# Side-chain replacements in a nanobody against a Roadblock/LAMTOR2 protein

The target is a Roadblock/LAMTOR2 domain-containing protein from Methanomicrobiales.

Target sequence: MPADTKDARVVKVAHLPDTERLLHIQKQPGILAVLAFYEGFPVSSTGNGDYEQIAAVAEDFLRSGKKTARDMKMGTLGQITLEAGEKKCIIVPCGDLFLCMVTRADVNLGLIRLAVRTLQAGER

Starting nanobody, numbered sequentially along the chain: QLQLVESGGGLVQAGGSMRLSCAASGSINLGYVGWHRQAPGKQRELVAAIVGRLIAYDDSVKGRFTISRDNTKNTVYLQMNSLKVEDTAVYYCARGIDIYTGSGYWGQGTQVTVSS

A model of the two together, with the target as the first chain:
Amino acid sequence: MPADTKDARVVKVAHLPDTERLLHIQKQPGILAVLAFYEGFPVSSTGNGDYEQIAAVAEDFLRSGKKTARDMKMGTLGQITLEAGEKKCIIVPCGDLFLCMVTRADVNLGLIRLAVRTLQAGER
Amino acid sequence: QLQLVESGGGLVQAGGSMRLSCAASGSINLGYVGWHRQAPGKQRELVAAIVGRLIAYDDSVKGRFTISRDNTKNTVYLQMNSLKVEDTAVYYCARGIDIYTGSGYWGQGTQVTVSS
Repeated sequence: MPADTKDARVVKVAHLPDTERLLHIQKQPGILAVLAFYEGFPVSSTGNGDYEQIAAVAEDFLRSGKKTARDMKMGTLGQITLEAGEKKCIIVPCGDLFLCMVTRADVNLGLIRLAVRTLQAGER
Repeated sequence: QLQLVESGGGLVQAGGSMRLSCAASGSINLGYVGWHRQAPGKQRELVAAIVGRLIAYDDSVKGRFTISRDNTKNTVYLQMNSLKVEDTAVYYCARGIDIYTGSGYWGQGTQVTVSS
């Protein structure tokens, strides 16, 4: 248990993602929302969207992705990308949390991959 | 309706300590609570949050600030130790929906001033 909390049910103490880095990512063309989440709950977010719904849906994908990777012996899950007609959803690790990026369908995937690598490399 | 009221701010010397309180008029277990701050000329930033079984801190306050929740008193606290001049800001608490949507209800906040 973390020594710096009074809530006996707390099981994890994490670093909040840098707000400036989240804002930088969200400002990229086609990115509608950027959300850090933990066990289906939004932790920190920017952009336009229903963060509670996004976090719940992203957690469902994350659980399914982790199970799939385990069952198919693919190794540690690195990224989930859902491409649909109107939007895309991209889920990646970020320190002790996960990020979900909701984008327009026409977003430049190369820019998304660069933004993800930059975030993960520059994490505080 | 849920309302959040911040208290406990004031003037403190650098290196000192202060505890902020966030009293809720409704049940805070319906949402999640975070402490934000806004210094003059800066954008508002989330510095500490309780989200379910997770506590998260901004790197600038980790090790110095401690967020806690007392559900029997319907209150969330921010214990601030080893205060620095750059911690000077208006501090706001916001329940989970407010934190998550970015469109939440913000109170008047409580001023924390750290003098050298």

None of these binders has been made or tested, so every structure and binding effect here is a prediction.

## Design 1: Gly31Lys

What happens to predicted binding if we go with Gly31Lys?

Result: It is roughly unchanged. Gly31, in the binder's CDR1, has no consistent contact with the target. Lysine rests against target Phe41, and binder Ile97 gains a backbone hydrogen bond with target Ser45. These additions bring no clear benefit, and the starting design remains the running best.

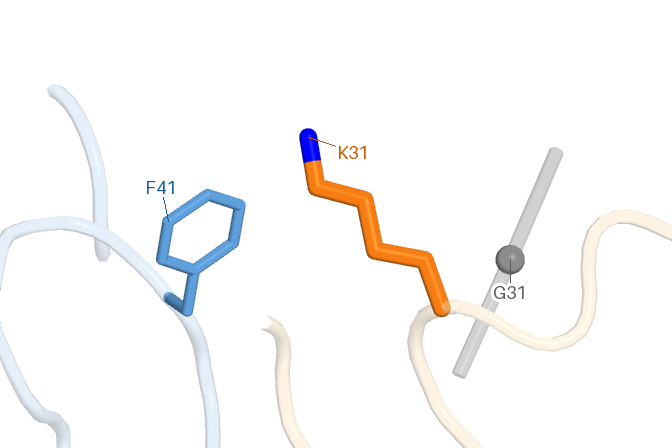
Gly31Lys beside target Phe41, with the old residue in gray, the new one in orange and the target in blue. Dashes in these pictures mark polar contacts in a single prediction; only those that persist from model to model count as bonds in the text.

## Design 2: Tyr100Gly

Is the Tyr100Gly variant predicted to bind worse than the running best?

Result: No, it is predicted to be far better, and it becomes the running best. Tyr100, in CDR3, lies against target Tyr51, whereas glycine only grazes target Leu23 and Thr46. Binder Asp98 now meets target Thr46 and hydrogen-bonds to it. Farther away, binder Arg53 gains contact with target Arg9, and binder Asp59 leaves target His15. Removing the bulky ring and freeing the backbone may let CDR3 settle more closely on the target.

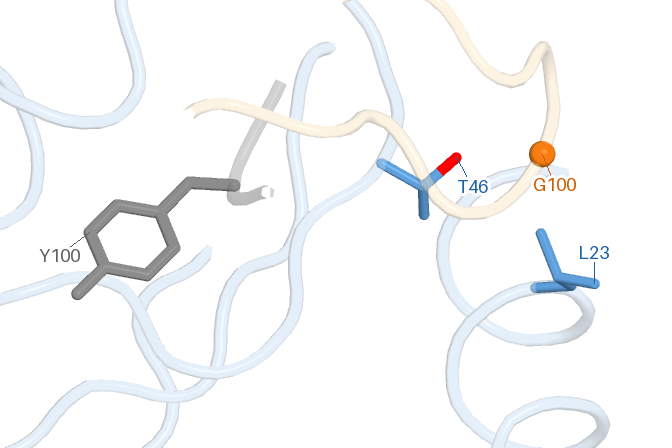
Tyr100Gly with target Leu23 and Thr46, the old binder laid onto the new pose.

## Design 3: Asp98Trp

Would Asp98Trp be expected to strengthen the binder's grip on the target?

Result: No, the predicted grip is much weaker. Asp98, in CDR3, sits against target Thr46 and Tyr51 and hydrogen-bonds to both, as well as to the backbone of target Gly47. With tryptophan, no reliable bound arrangement emerges. Its large ring probably cannot stand in for a compact group that accepts several hydrogen bonds.

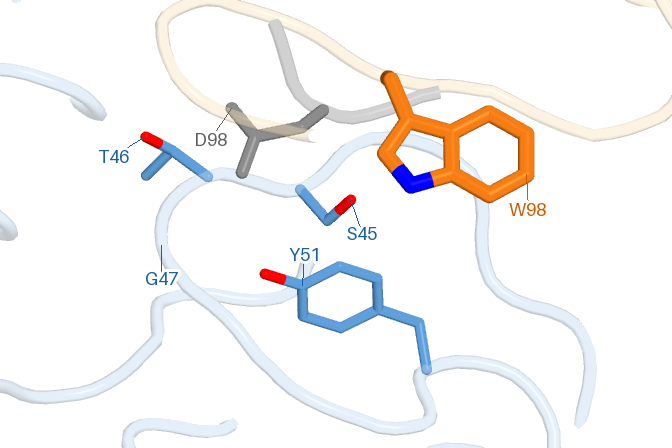
Asp98Trp with target Ser45, Thr46, Gly47 and Tyr51.

## Design 4: Asp98Met

Does the Asp98Met variant show higher computed affinity than the running best?

Result: No, computed affinity is greatly diminished. Methionine still touches target Tyr51 but makes none of aspartate's hydrogen bonds. Binder Ile97 gains hydrogen bonds to target Ser45, and binder Ile99 packs against that serine. These gains apparently cannot repay the loss of the polar contacts.

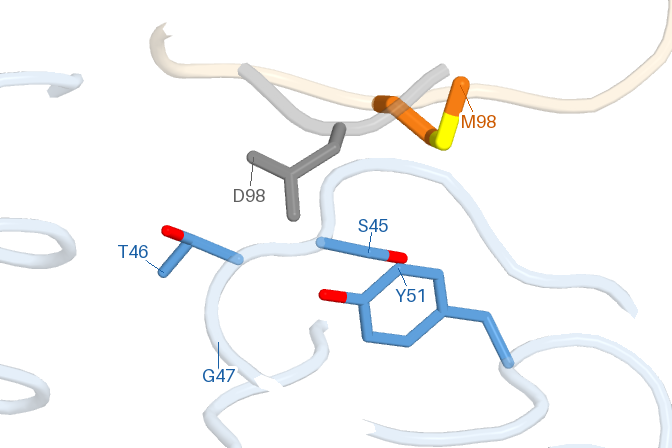
Asp98Met near target Ser45 to Gly47 and Tyr51.

## Design 5: Asp98Phe

Up, down or flat: where does Asp98Phe take predicted binding?

Result: Down, by a large margin. Phenylalanine gives up aspartate's contacts and merely brushes target Ser45. Binder Tyr32 also loses its hydrogen bond to target Glu52. New contacts elsewhere, including binder Ile97 on target Val43, do not compensate, which suggests that a nonpolar ring is a poor match for this cluster of hydrogen-bond donors.

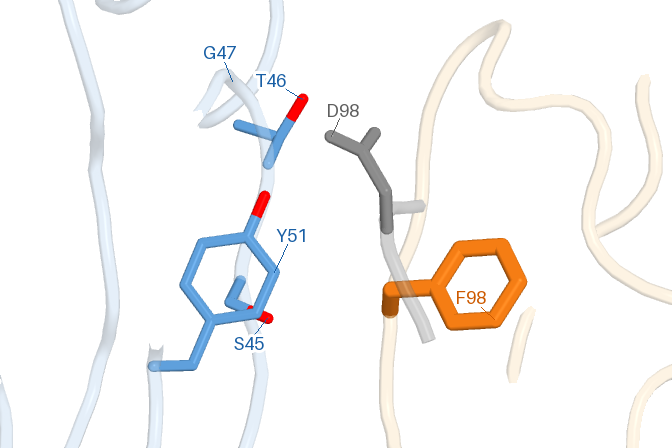
Asp98Phe alongside target Ser45, Thr46, Gly47 and Tyr51.

## Design 6: Gly52Phe

In predicted binding, is Gly52Phe an improvement or a regression from the running best?

Result: Neither; it performs on par. Gly52, in CDR2, hardly reaches target Phe41. Phenylalanine packs against that ring, and binder Leu54 gains contact with target Val43. There seems to be room for an aromatic side chain, but filling it brings no clear advantage, so glycine stays.

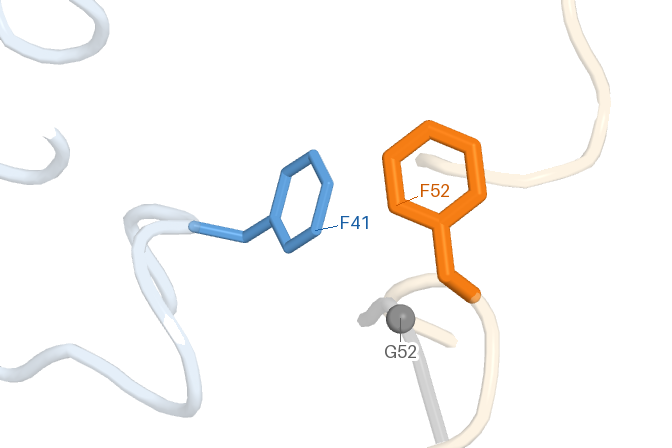
Gly52Phe next to target Phe41.

## Design 7: Asp98His

What does Asp98His do to modelled binding?

Result: Modelled binding gets much weaker. Histidine makes only glancing contact with target Ser45, and the binder shifts on the target. Binder Ile97 gains target Val43, but binder Tyr32 and Arg95 both part from target Glu52, breaking a hydrogen bond and a salt bridge. Polarity alone appears insufficient at position 98: the ring probably cannot put its polar atoms where aspartate does.

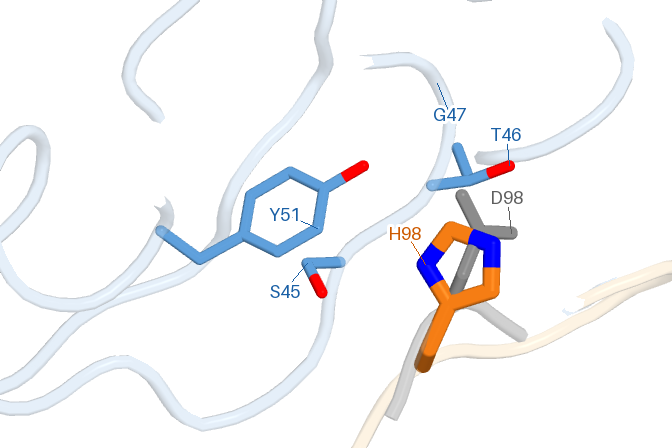
Asp98His with target Ser45 to Gly47 and Tyr51.

## Design 8: Ile99Ser

Is the Ile99Ser variant expected to bind worse than the running best?

Result: Yes, far worse in the prediction. Ile99, in CDR3, nestles among target Thr19, Leu22, Leu23 and Thr46, while its backbone hydrogen-bonds with that of target Ser45. Serine only skims target Tyr51. The binder moves, losing the hydrogen bonds from its Asp98 to target Thr46 and from its Tyr32 to target Glu52. Isoleucine likely anchors the loop against the target helix in a way that small, polar serine cannot.

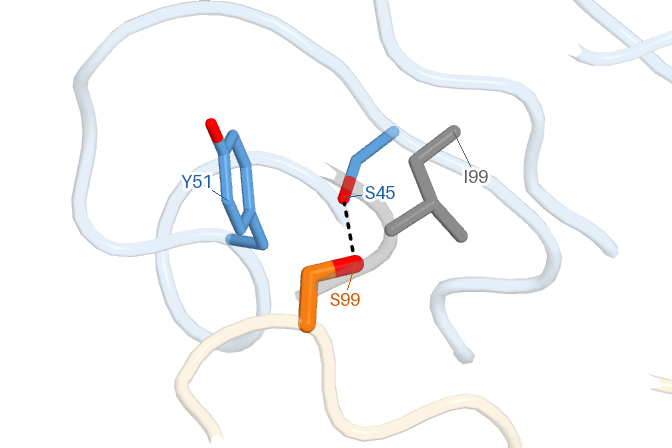
Ile99Ser with target Ser45 and Tyr51, the old binder superimposed on the new pose.

## Design 9: Asp98Val

Would Asp98Val tighten the binder's predicted hold?

Result: No, it greatly loosens the predicted hold. Valine keeps contact with target Tyr51, but its side chain cannot hydrogen-bond. Binder Ile97 picks up target Val43 and Ser44, while binder Tyr32 loses its contact with target Phe41 and its hydrogen bond to target Glu52. Since valine is small, excess bulk is unlikely to be the whole problem at position 98.

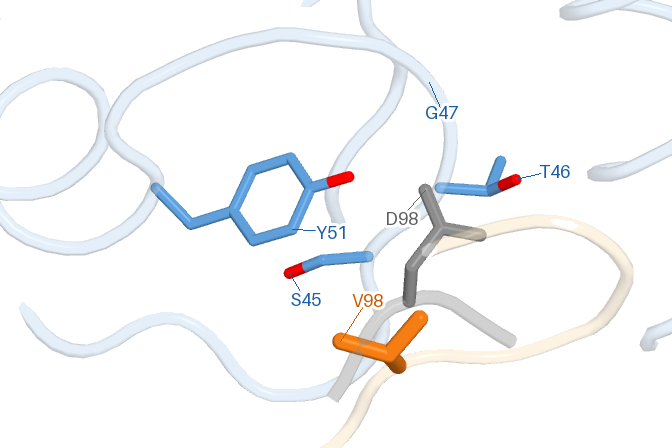
Asp98Val near target Ser45, Thr46, Gly47 and Tyr51.

## Design 10: Val51Ile

Does Val51Ile enhance predicted affinity over the running best?

Result: No, the two are comparable. At this CDR2 position, valine and isoleucine both lie against target Phe41 and Val43, though in the variant binder Arg53 stops packing against target Val11. The hydrophobic patch seems to accept either branched side chain, and valine is retained.

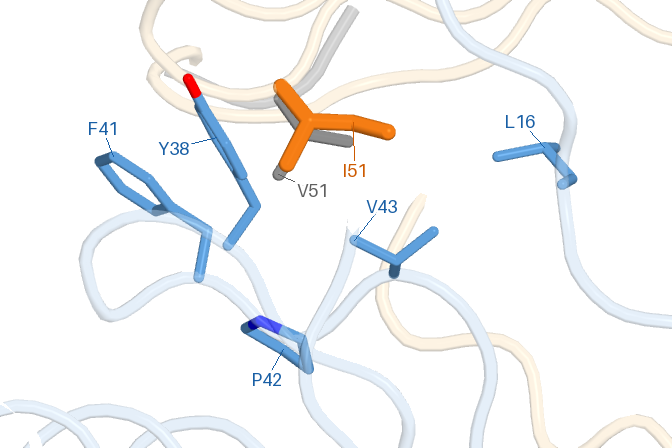
Val51Ile among target Leu16, Tyr38, Phe41, Pro42 and Val43.

## Design 11: Ile99Asn

Does Ile99Asn send computed binding up or down, or leave it flat?

Result: Sharply down. The variant cannot be placed on the target with confidence, so its contacts are unknown. Asparagine is near isoleucine in size, but its amide is presumably costly to bury against target Leu22 and Leu23. Together with Ile99Ser, this points to a need for a hydrophobic side chain here.

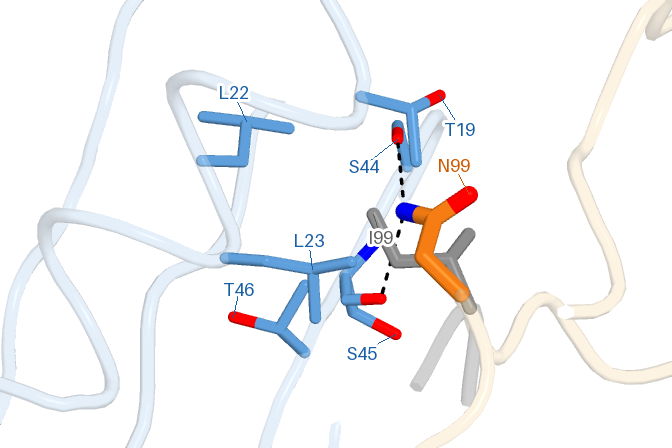
Ile99Asn with target Thr19, Leu22, Leu23 and Ser44 to Thr46.

## Design 12: Tyr32Phe

Is Tyr32Phe a step forward or back in modelled binding?

Result: Neither; it is level with the running best. Tyr32, in CDR1, touches target Phe41, Pro42 and Glu52 and hydrogen-bonds to the glutamate. Phenylalanine keeps the packing without that bond, and the salt bridge from binder Arg69 to target Asp7 also disappears. Neither polar link appears essential, so losing the Tyr32 bond is probably not the main cost in the earlier designs that break it. Tyrosine stays.

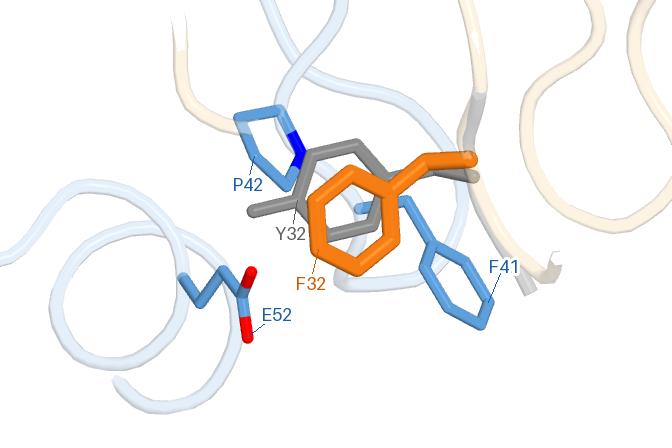
Tyr32Phe beside target Phe41, Pro42 and Glu52.

## Design 13: Ile55Asn

What happens to predicted binding with Ile55Asn?

Result: Very little, and the running best stands. Ile55, in CDR2, contacts target Ala3 and Val10, whereas asparagine contacts target Val11. Both keep backbone hydrogen bonds with target Lys12 and Ala14. Binder Arg53 loses its contacts with target Arg9 and Val11, at no evident cost. Position 55 probably contributes mainly by pairing its backbone with the target strand, which either residue can do.

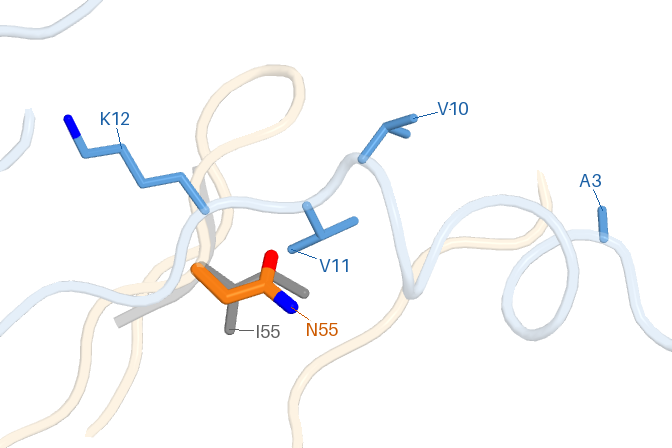
Ile55Asn with target Ala3, Val10, Val11 and Lys12.

## Design 14: Asp98Leu

Is Asp98Leu worse than the running best in computed binding?

Result: Yes, much worse. Leucine branches at the same point as aspartate and still touches target Tyr51, but it lacks the oxygens that accept hydrogen bonds. Binder Ile97 gains target Val43 and Ser44, and the backbone of binder Ile99 bonds to target Thr46, while binder Tyr32 loses its bond to target Glu52. A similar shape without the polar chemistry seems not to be enough.

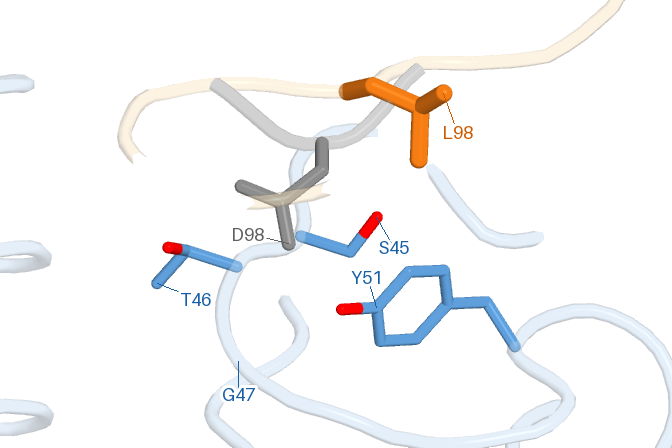
Asp98Leu alongside target Ser45 to Gly47 and Tyr51.

## Design 15: Ile97Val

Would Ile97Val strengthen the modelled grip on the target?

Result: Yes, modelled binding strengthens, and this design, which also carries Tyr100Gly, becomes the running best. Ile97, in CDR3, only grazes target Ser45 and Tyr51, and valine grazes just the serine, so its own contacts do not explain the gain. Elsewhere, the backbone of binder Gly100 gains a hydrogen bond to target Thr46 and binder Ile55 meets target Val13, although binder Arg69 comes near the like-charged target Arg9. The smaller side chain may help the loop seat itself.

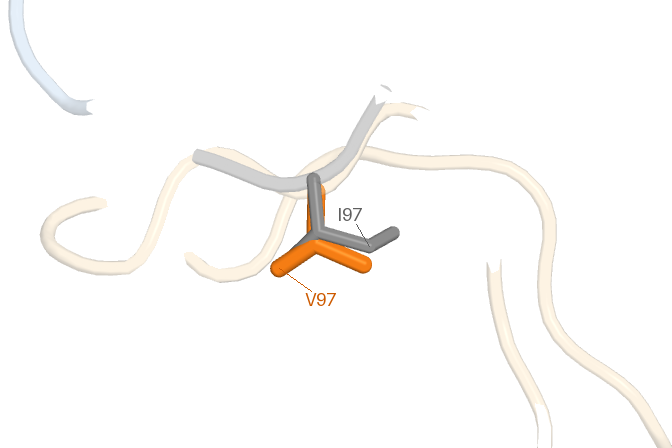
Ile97Val, with no target residue close enough to be drawn.

## Design 16: Asp98Asn

Does the Asp98Asn variant show greater predicted affinity than the running best?

Result: No, it is comparable, and aspartate is kept. Asparagine preserves the packing and hydrogen bonds with target Thr46 and Tyr51, along with the bond to the backbone of target Gly47. The contacts that arrived with Ile97Val disappear without a clear penalty, which casts doubt on them as the source of that gain. Because asparagine is neutral, position 98 appears to depend on compact hydrogen-bonding geometry more than on charge.

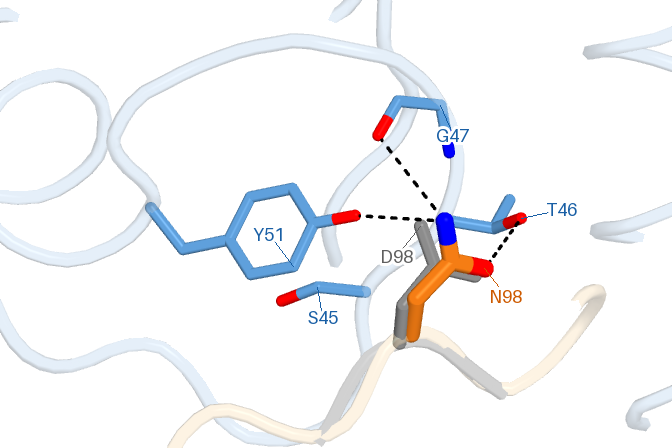
Asp98Asn with target Ser45, Thr46, Gly47 and Tyr51.

## Design 17: Arg53His

Up, down or flat: how does Arg53His affect expected binding?

Result: Down, so arginine stays. Arg53, in CDR2, lies along target Arg9 and Val11 and forms a salt bridge with target Glu39. Histidine keeps the Arg9 contact and the backbone bonds with target Val11 and Lys12, but it no longer packs against Val11 and offers Glu39 only a hydrogen bond. Binder Ile55 also loses target Val13. Arginine's reach and positive charge probably suit this site better.

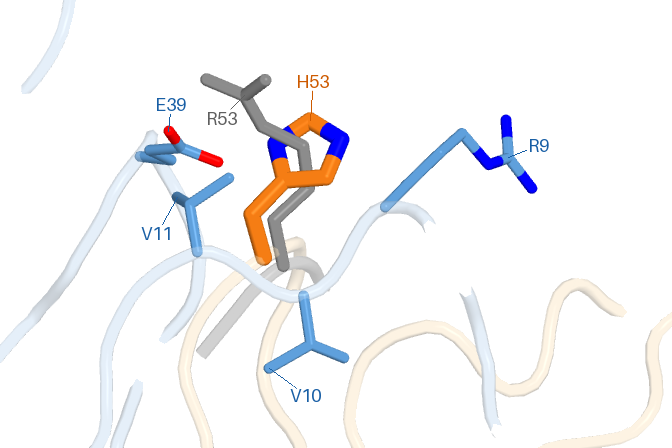
Arg53His near target Arg9, Val10, Val11 and Glu39.

## Which design is best overall?

The best design is Ile97Val + Tyr100Gly, which is predicted to bind far better than the start and has a confidently modelled interface.

Final sequence: QLQLVESGGGLVQAGGSMRLSCAASGSINLGYVGWHRQAPGKQRELVAAIVGRLIAYDDSVKGRFTISRDNTKNTVYLQMNSLKVEDTAVYYCARGVDIGTGSGYWGQGTQVTVSS

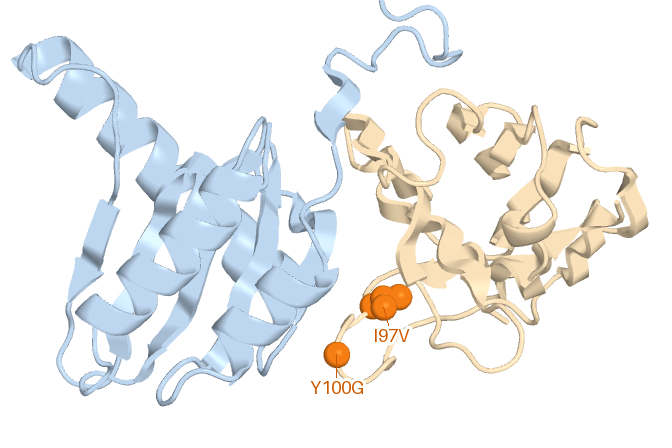
The whole final complex, with the target in pale blue, the binder in pale orange and the side chains that differ from the start as orange spheres.

## What does this target want from a binder?

The predictions favor a binder that holds on through both CDR2 and CDR3. In and around CDR2, binder Arg53, Ile55 and Tyr57 pair their backbones with the target stretch from Val11 to Leu16, while binder Val51 and Leu54 cover hydrophobic target residues including Tyr38, Phe41 and Val43. A long, positive side chain is favored at binder position 53, facing target Glu39. The replacements tried at binder positions 31, 32, 51, 52 and 55 make little predicted difference.

CDR3 is more demanding. Binder position 98 favors aspartate or asparagine, short side chains that hydrogen-bond to target Thr46, Gly47 and Tyr51. Binder position 99 favors a hydrophobic residue such as isoleucine against target Leu22 and Leu23. On either side of this pair, the smaller residues Val97 and Gly100 are preferred, perhaps because they let it fit.

The predictions argue against nonpolar or ring-bearing side chains at 98, small polar ones at 99, tyrosine at 100 and histidine at 53.